How does a protein grip a site where acidic side chains, polar groups and small hydrophobic patches sit side by side? Every polar group it covers gives up water and needs a partner in return. That is the problem set for a nanobody by the loops and helical surface of the head decoration protein from Mycolicibacterium peregrinum.

The target: MSTDISVRSSSYQVEDRSWLVGTHGVDITPGITLDISKFTVVNGYIKSGQPLGKITATGLYGPYDNALSNGQEVCAGLLFSSVRAVDANGTALVKVGGARFIHGLVNTAKLPAAVDATGKADLPLIVWL

The starting nanobody: QVQLVESGGGLVQPGGSLRLSCVASGFTVSDYIINWFRQAPGKEREFVAGVIGFLGITYYADSVKGRFTVSRDDAKNTVYLQMNSLKPEDTGVYYCKRRLSGYPGSLWGQGTQVTVSS

Folding the sequences together gives this model.
């Protein structure tokens, strides 16, 4: 959507934060920078609720993956809001700003990707419902 | 000095069983998260099962639930993976991994080969 506010009602209605239960922790969501090259981008977005891990060497965030050894093996939170991962031409972005959810109540059945028991242990301030 | 050593892999027919061992040296297994992973040729490493914390809470990937059992012998400082009802898709190199909750920095074993074929 360039400057046309009315043209794509379905695109600005894509945010699905149904994994969030209540409002606990929503006022303290530390800012992050995503490394888009680490994600599989679907429909030009990375969905809110995506489990995240911090890449130690760069300080950027990729998907949580317990099988890695670069820092992404530690679950550092859930992506708070969906982010656009492509530019206006559909070309993948390199880095995108976002926020991580680290404290509150989560409906696990609504997450876009599962968090295993190891990842849940990394986030002691989240109650997994 | 600090290491994990896997053993117990081998060739087994479908439906068979194997018991893998992960022996730790230089640290106490009950103080850490110990996970089993596996990697088939040309595939990414995938989580299999694990045990966490002093109380020894166990957890499993859906693909192995009901067939594999993790146990821990604190006296021998060893974590076991009992694999029953083995399938060809269970073939791969099995690794154990140690990590503290919330902290990066994993210690991996060298792996042990499991081959399931008729």
């Amino acid at each position: 959507m360039s400057t046309d506010i009315s043209v794509r009602s379905s695109s600005y209605q894509v945010e699905d934060r149904s994994w969030l239960v209540g409002t606990h922790g929503v006022d303290i969501t530390p800012g992050i920078t995503l490394d888009i090259s680490k994600f599989t981008v679907v429909n030009g977005y990375i969905k809110s609720g995506q489990p995240l891990g911090k890449i130690t060497a760069t300080g950027l965030y990729g998907p949580y993956d317990n099988a890695l050894s670069n820092g992404q093996e530690v679950c550092a939170g859930l992506l708070f809001s969906s982010v656009r991962a492509v530019d206006a031409n559909g070309t993948a972005l390199v880095k995108v700003g976002g926020a991580r959810f680290i404290h509150g109540l989560v409906n696990t059945a609504k997450l876009p990707a599962a968090v295993d028991a190891t990842g849940k242990a990394d986030l002691p301030l989240i109650v997994w419902l | 000095q600090v290491q994990l050593v896997e053993s117990g892999g081998g060739l087994v027919q479908p439906g068979g069983s194997l018991r893998l061992s992960c022996v730790a040296s230089g640290f106490t297994v009950s103080d850490y998260i110990i996970n089993w992973f596996r990697q088939a040729p040309g595939k990414e490493r995938e989580f299999v099962a694990g045990v966490i914390g002093f109380l020894g809470i166990t957890y499993y990937a859906d693909s192995v639930k009901g067939r594999f059992t993790v146990s821990r012998d604190d006296a021998k400082n060893t974590v076991y993976l009992q694999m029953n009802s083995l399938k060809p898709e269970d073939t791969g190199v099995y690794y154990c991994k140690r990590r503290l909750s919330g902290y990066p920095g994993s210690l991996w074993g060298q792996g042990t080969q499991v081959t399931v074929s008729s």

None of these binders has been made or tested; all structures and outcomes are computed. Numbering runs sequentially along each chain rather than by an antibody scheme, and replacements are always in the binder.

Problem. Binder N35, in CDR1, hydrogen-bonds to target T118. R99, in CDR3, forms a salt bridge with target D122, lies against target E73 and V74, and hydrogen-bonds to the E73 backbone. With N35H and R99H, is binding tightened or loosened?

Solution. Greatly loosened, by the look of the prediction, with no reliable bound arrangement. Histidine is shorter than arginine and mostly neutral, so it probably cannot keep the salt bridge, though either replacement could contribute.

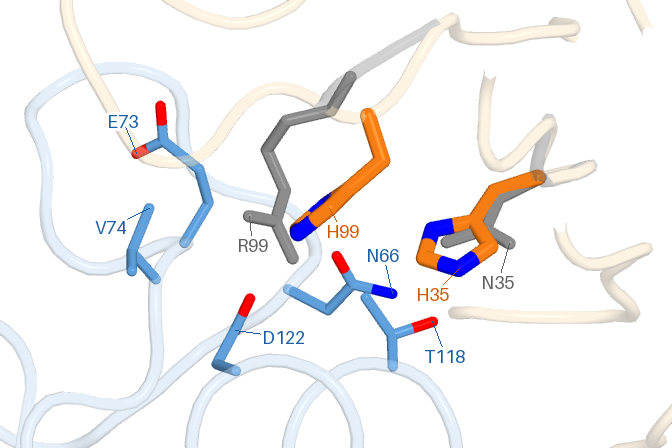
R99H and N35H overlaid on the earlier pose near target N66, E73, V74, T118 and D122, with old side chains gray, new ones orange and target residues blue. These views use one predicted model apiece and draw its polar contacts as dashes; the discussion ignores those that don't recur across predictions.

Problem. In CDR3, Y103 grazes target V74, and S106 skims target L68, S69 and E73. Which tag fits the Y103M, S106V variant: better, worse or tie?

Solution. A predicted tie, so neither is kept. M103 still grazes V74, while V106 settles against S69 and E73. Nonpolar contact with these polar residues apparently buys little.

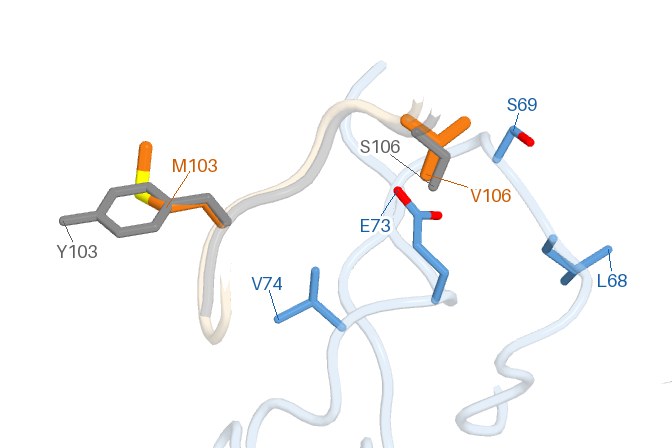
S106V and Y103M with target L68, S69, E73 and V74.

Problem. P104, in CDR3, rests on target V74. Is the P104L variant a stronger or weaker binder than the running best?

Solution. Far weaker, as modelled, and its placement is uncertain. Leucine is amply hydrophobic, so proline's contribution is probably its compact shape or its restraint of the loop.

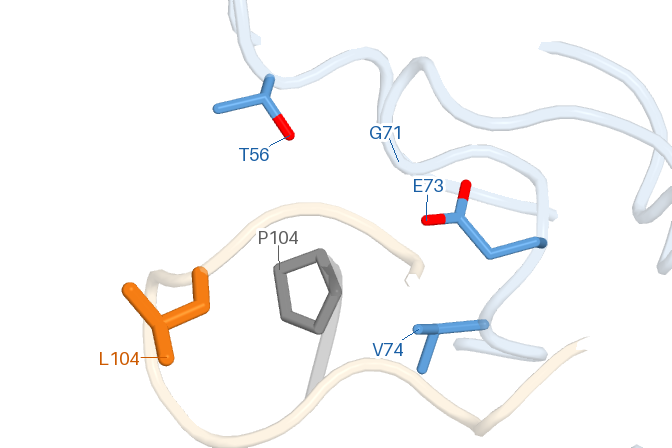
P104L overlaid on the earlier pose, with target T56, G71, E73 and V74.

Problem. In CDR2, I52 brushes target A121, while Y59 lies against target A117 and hydrogen-bonds to T118. R99 holds target E73, V74 and D122. Do I52V, Y59G and R99T tighten or loosen binding?

Solution. They are predicted to loosen it sharply, and no trustworthy complex emerges. Losing both the tyrosine side chain and the arginine charge plausibly explains this, but we cannot apportion the damage.

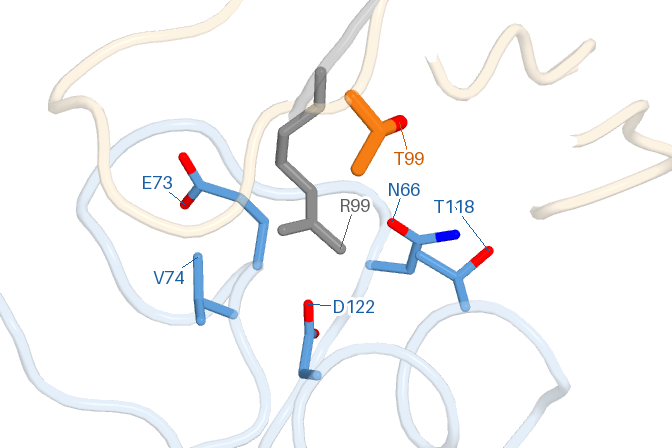
R99T overlaid on the earlier pose, with target N66, E73, V74, T118 and D122.

Problem. The backbone of G102, in CDR3, hydrogen-bonds to target D122, and S106 skims target L68, S69 and E73. Is the G102L, S106L variant better, worse or tied?

Solution. Far worse in the prediction, with no dependable pose. One leucine or both may crowd or reshape the loop, but the contacts cannot tell us.

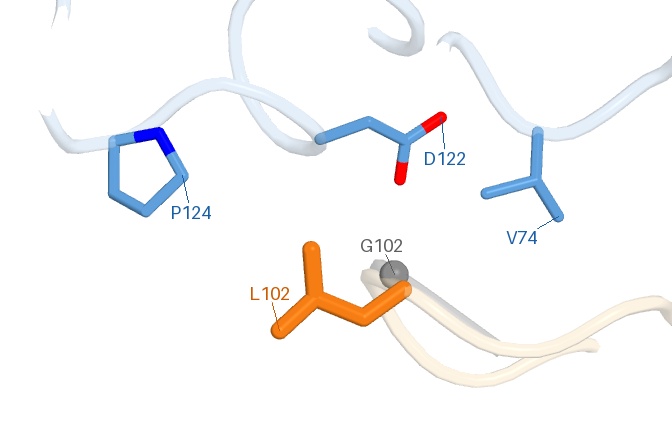
G102L with target V74, D122 and P124.

Problem. S101, in CDR3, hydrogen-bonds to the backbone of target A121. Does S101A make a stronger or weaker binder than the running best?

Solution. Stronger, as computed, and it becomes the running best. A101 now nestles against A121. The serine's hydrogen bond may scarcely repay the cost of taking its hydroxyl out of water, whereas a methyl group is easily buried.

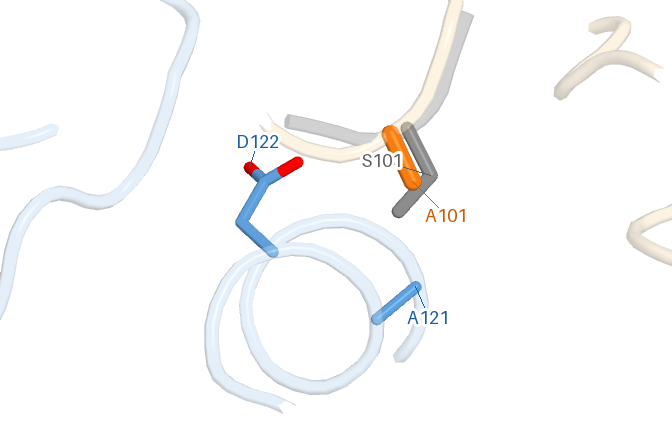
S101A with target A121 and D122.

Problem. In CDR3, L100 has no lasting contact with the target, and Y103 grazes target V74. With L100K and Y103E, is binding tightened or loosened?

Solution. Seemingly neither, the prediction says, so the running best stands. K100 finds no steady partner and E103 still grazes V74. Both charges probably remain in water.

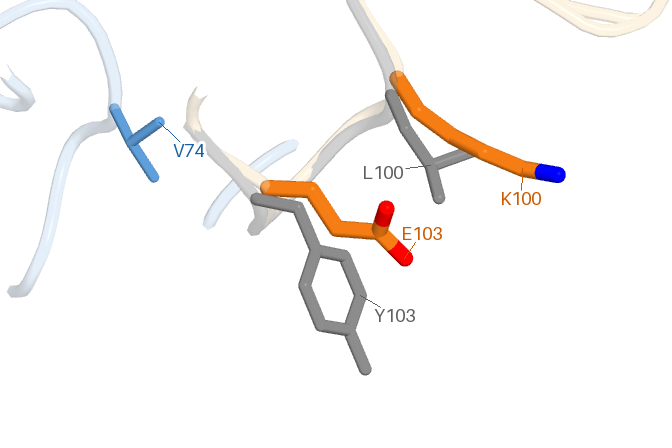
Y103E and L100K with target V74.

Problem. Recall that binder R99 spans target E73, V74 and D122. How would you tag R99G alone: better, worse or tie?

Solution. Far worse, as modelled, with no convincing docked position. This isolates position 99. Glycine removes the charge and reach that likely tie the target's loop and helix to the binder, and it may also slacken CDR3.

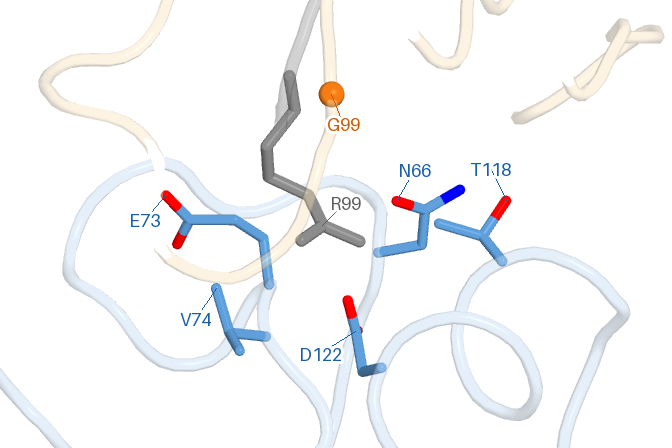
R99G overlaid on the earlier pose, with target N66, E73, V74, T118 and D122.

Problem. F54 and T58, in CDR2, make no regular target contact, and Y103 brushes target V74. Is the F54Y, T58I, Y103E variant stronger or weaker than the running best?

Solution. Stronger by prediction, and all three are carried forward. Their own contacts are unchanged, but binder N35 gains a hydrogen bond to target N66, and binder Y59 now leans on target T118. The interface may seat itself differently, though no single replacement can claim the credit.

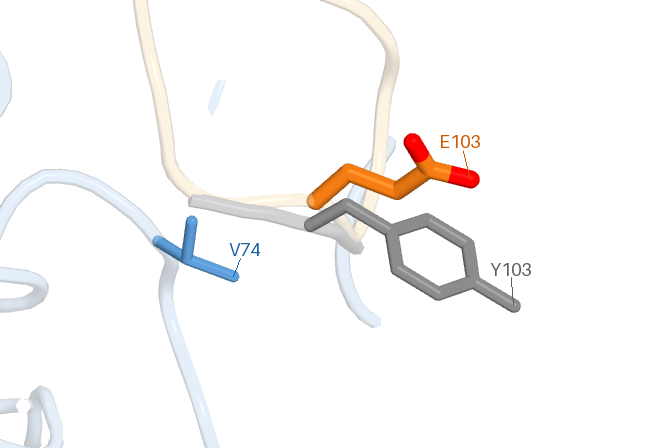
Y103E with target V74.

Problem. Binder N35 hydrogen-bonds to target N66, and K97, in CDR3, bonds to that residue's side chain and backbone. R99 pairs with target D122 beside E73 and V74. Do N35Q, K97W and R99K tighten or loosen binding?

Solution. Predicted binding is much looser, with no settled pose. Tryptophan is unlikely to reproduce lysine's hydrogen bonds, and lysine keeps arginine's charge without its flat, branched tip. Any of the three could be responsible.

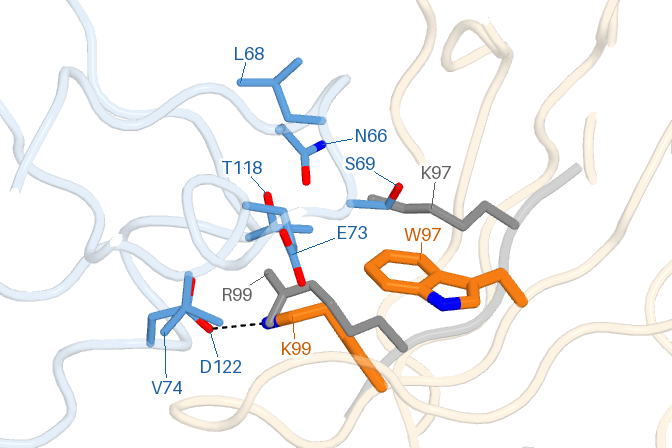
R99K and K97W with target N66, L68, S69, E73, V74, T118 and D122.

Problem. Binder Y59 covers target A117 and T118, K97 bonds to target N66, and the G102 backbone bonds to target D122. Which tag suits Y59R, K97I and G102P together: better, worse or tie?

Solution. Much worse in the model, which cannot place the variant securely. Isoleucine lacks lysine's amino group and proline has no backbone NH to donate, so lost hydrogen bonds are a plausible cause, as is the missing tyrosine ring.

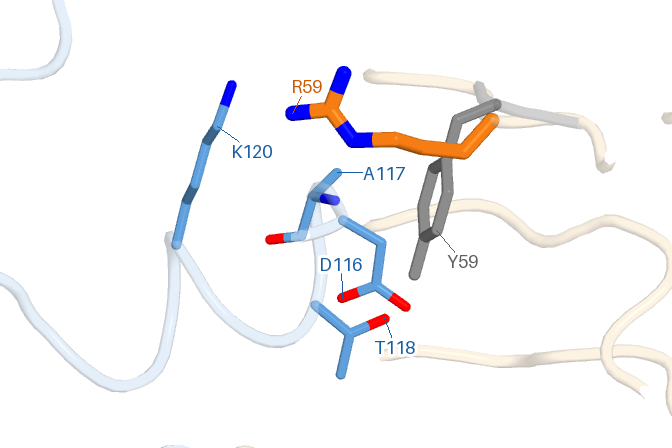
Y59R overlaid on the earlier pose, with target D116, A117, T118 and K120.

Problem. Binder N35 bonds to target N66, and A101 sits against target A121. Is the N35T, A101I variant stronger or weaker than the running best?

Solution. Neither: it is predicted to be about on par and is not kept. T35 only brushes N66, while I101 stays against A121. Binder I52 gains contact with target T118 and binder S106 bonds to target E73, but binder Y59 loses its hydrogen bond to T118. Gains and losses may cancel.

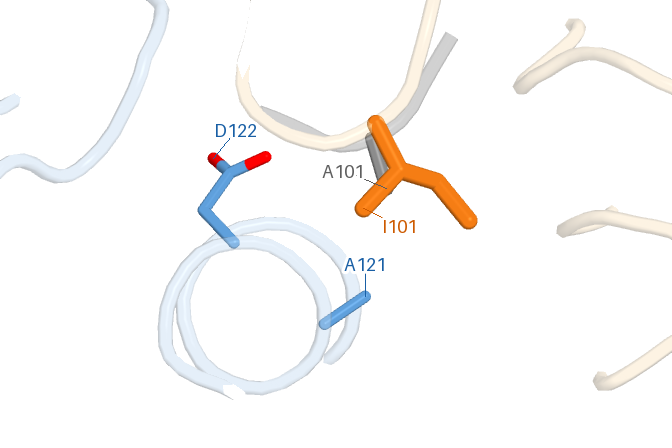
A101I with target A121 and D122.

Problem. I57, in CDR2, lightly touches target A117, and L100 has no steady target partner. With I57L and L100K, is binding tightened or loosened?

Solution. Tightened, by the look of the model, and both join the running best. Neither new side chain contacts the target consistently, so the contacts leave this gain unexplained.

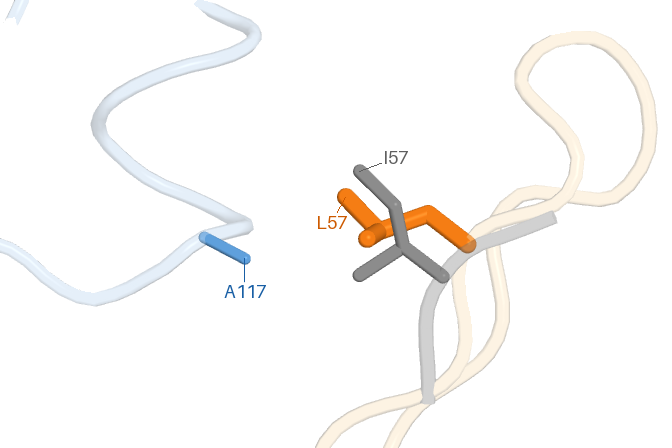
I57L with target A117.

Problem. In the running best, N35 now hydrogen-bonds to target N66 and T118. Would you tag N35Y better, worse or tie?

Solution. Far worse, as predicted, so it is dropped. Y35 presses against both residues without those hydrogen bonds, while binder I52 gains contact with target A117 and binder Y59 with target D116. Extra packing apparently cannot compensate for covering polar groups without pairing them.

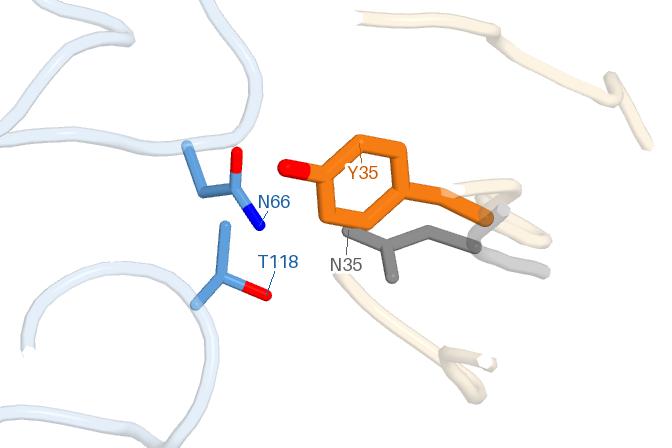
N35Y with target N66 and T118.

Problem. Binder Y59 meets target A117 and T118, R99 meets target E73, V74 and D122, and the backbone of G105, in CDR3, hydrogen-bonds to target E73. Is the Y59L, R99Y, G105R variant stronger or weaker than the running best?

Solution. Far weaker in the computation, with no credible bound position. Losing arginine at 99 could suffice, although the missing hydroxyl at 59 and new bulk at 105 may add to it.

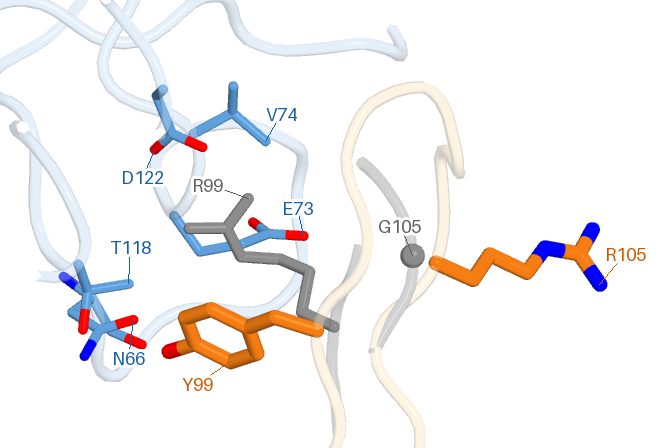
R99Y and G105R overlaid on the earlier pose, with target N66, E73, V74, T118 and D122.

Problem. Binder G102 reaches target D122 through its backbone. With G102M, is binding tightened or loosened?

Solution. Seemingly neither, as modelled, so glycine stays. M102 preserves the backbone hydrogen bond and adds contact with target D122 and P124. A flexible side chain evidently fits, so the earlier leucine pair does not show that this position requires glycine.

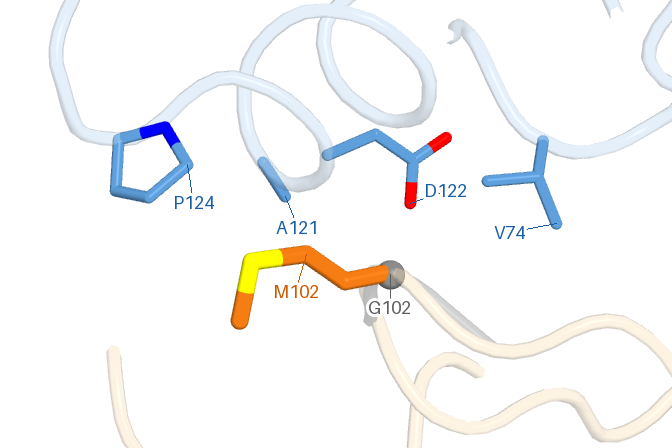
G102M with target V74, A121, D122 and P124.

The best design overall carries F54Y, I57L, T58I, L100K, S101A and Y103E. It is predicted to bind far better than the start, with moderate confidence in its modelled interface.

Its sequence: QVQLVESGGGLVQPGGSLRLSCVASGFTVSDYIINWFRQAPGKEREFVAGVIGYLGLIYYADSVKGRFTVSRDDAKNTVYLQMNSLKPEDTGVYYCKRRKAGEPGSLWGQGTQVTVSS

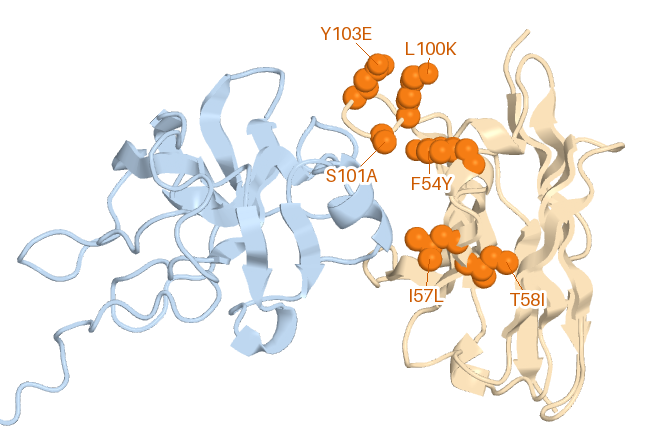
The whole final complex, with the target pale blue, the binder pale orange and side chains that differ from the start as orange spheres.

So what does this target want? The predictions favor arginine at binder position 99, linking target D122 with E73 and V74, and proline at 104 against target V74. At 101 they prefer alanine to serine beside target A121. At 35 they favor a small polar side chain facing target N66 and T118.

The favored interface also keeps binder K97 and F37 at target N66, Y59 and I33 at target T118, W108 at target S69, and backbone hydrogen bonds from 102 and 105 to target D122 and E73, though no variant isolates the worth of these contacts. Peripheral binder positions 100 and 103 accept charge. The predictions argue against replacing R99, putting leucine at 104, or trading the hydrogen bonds at 35 for aromatic bulk.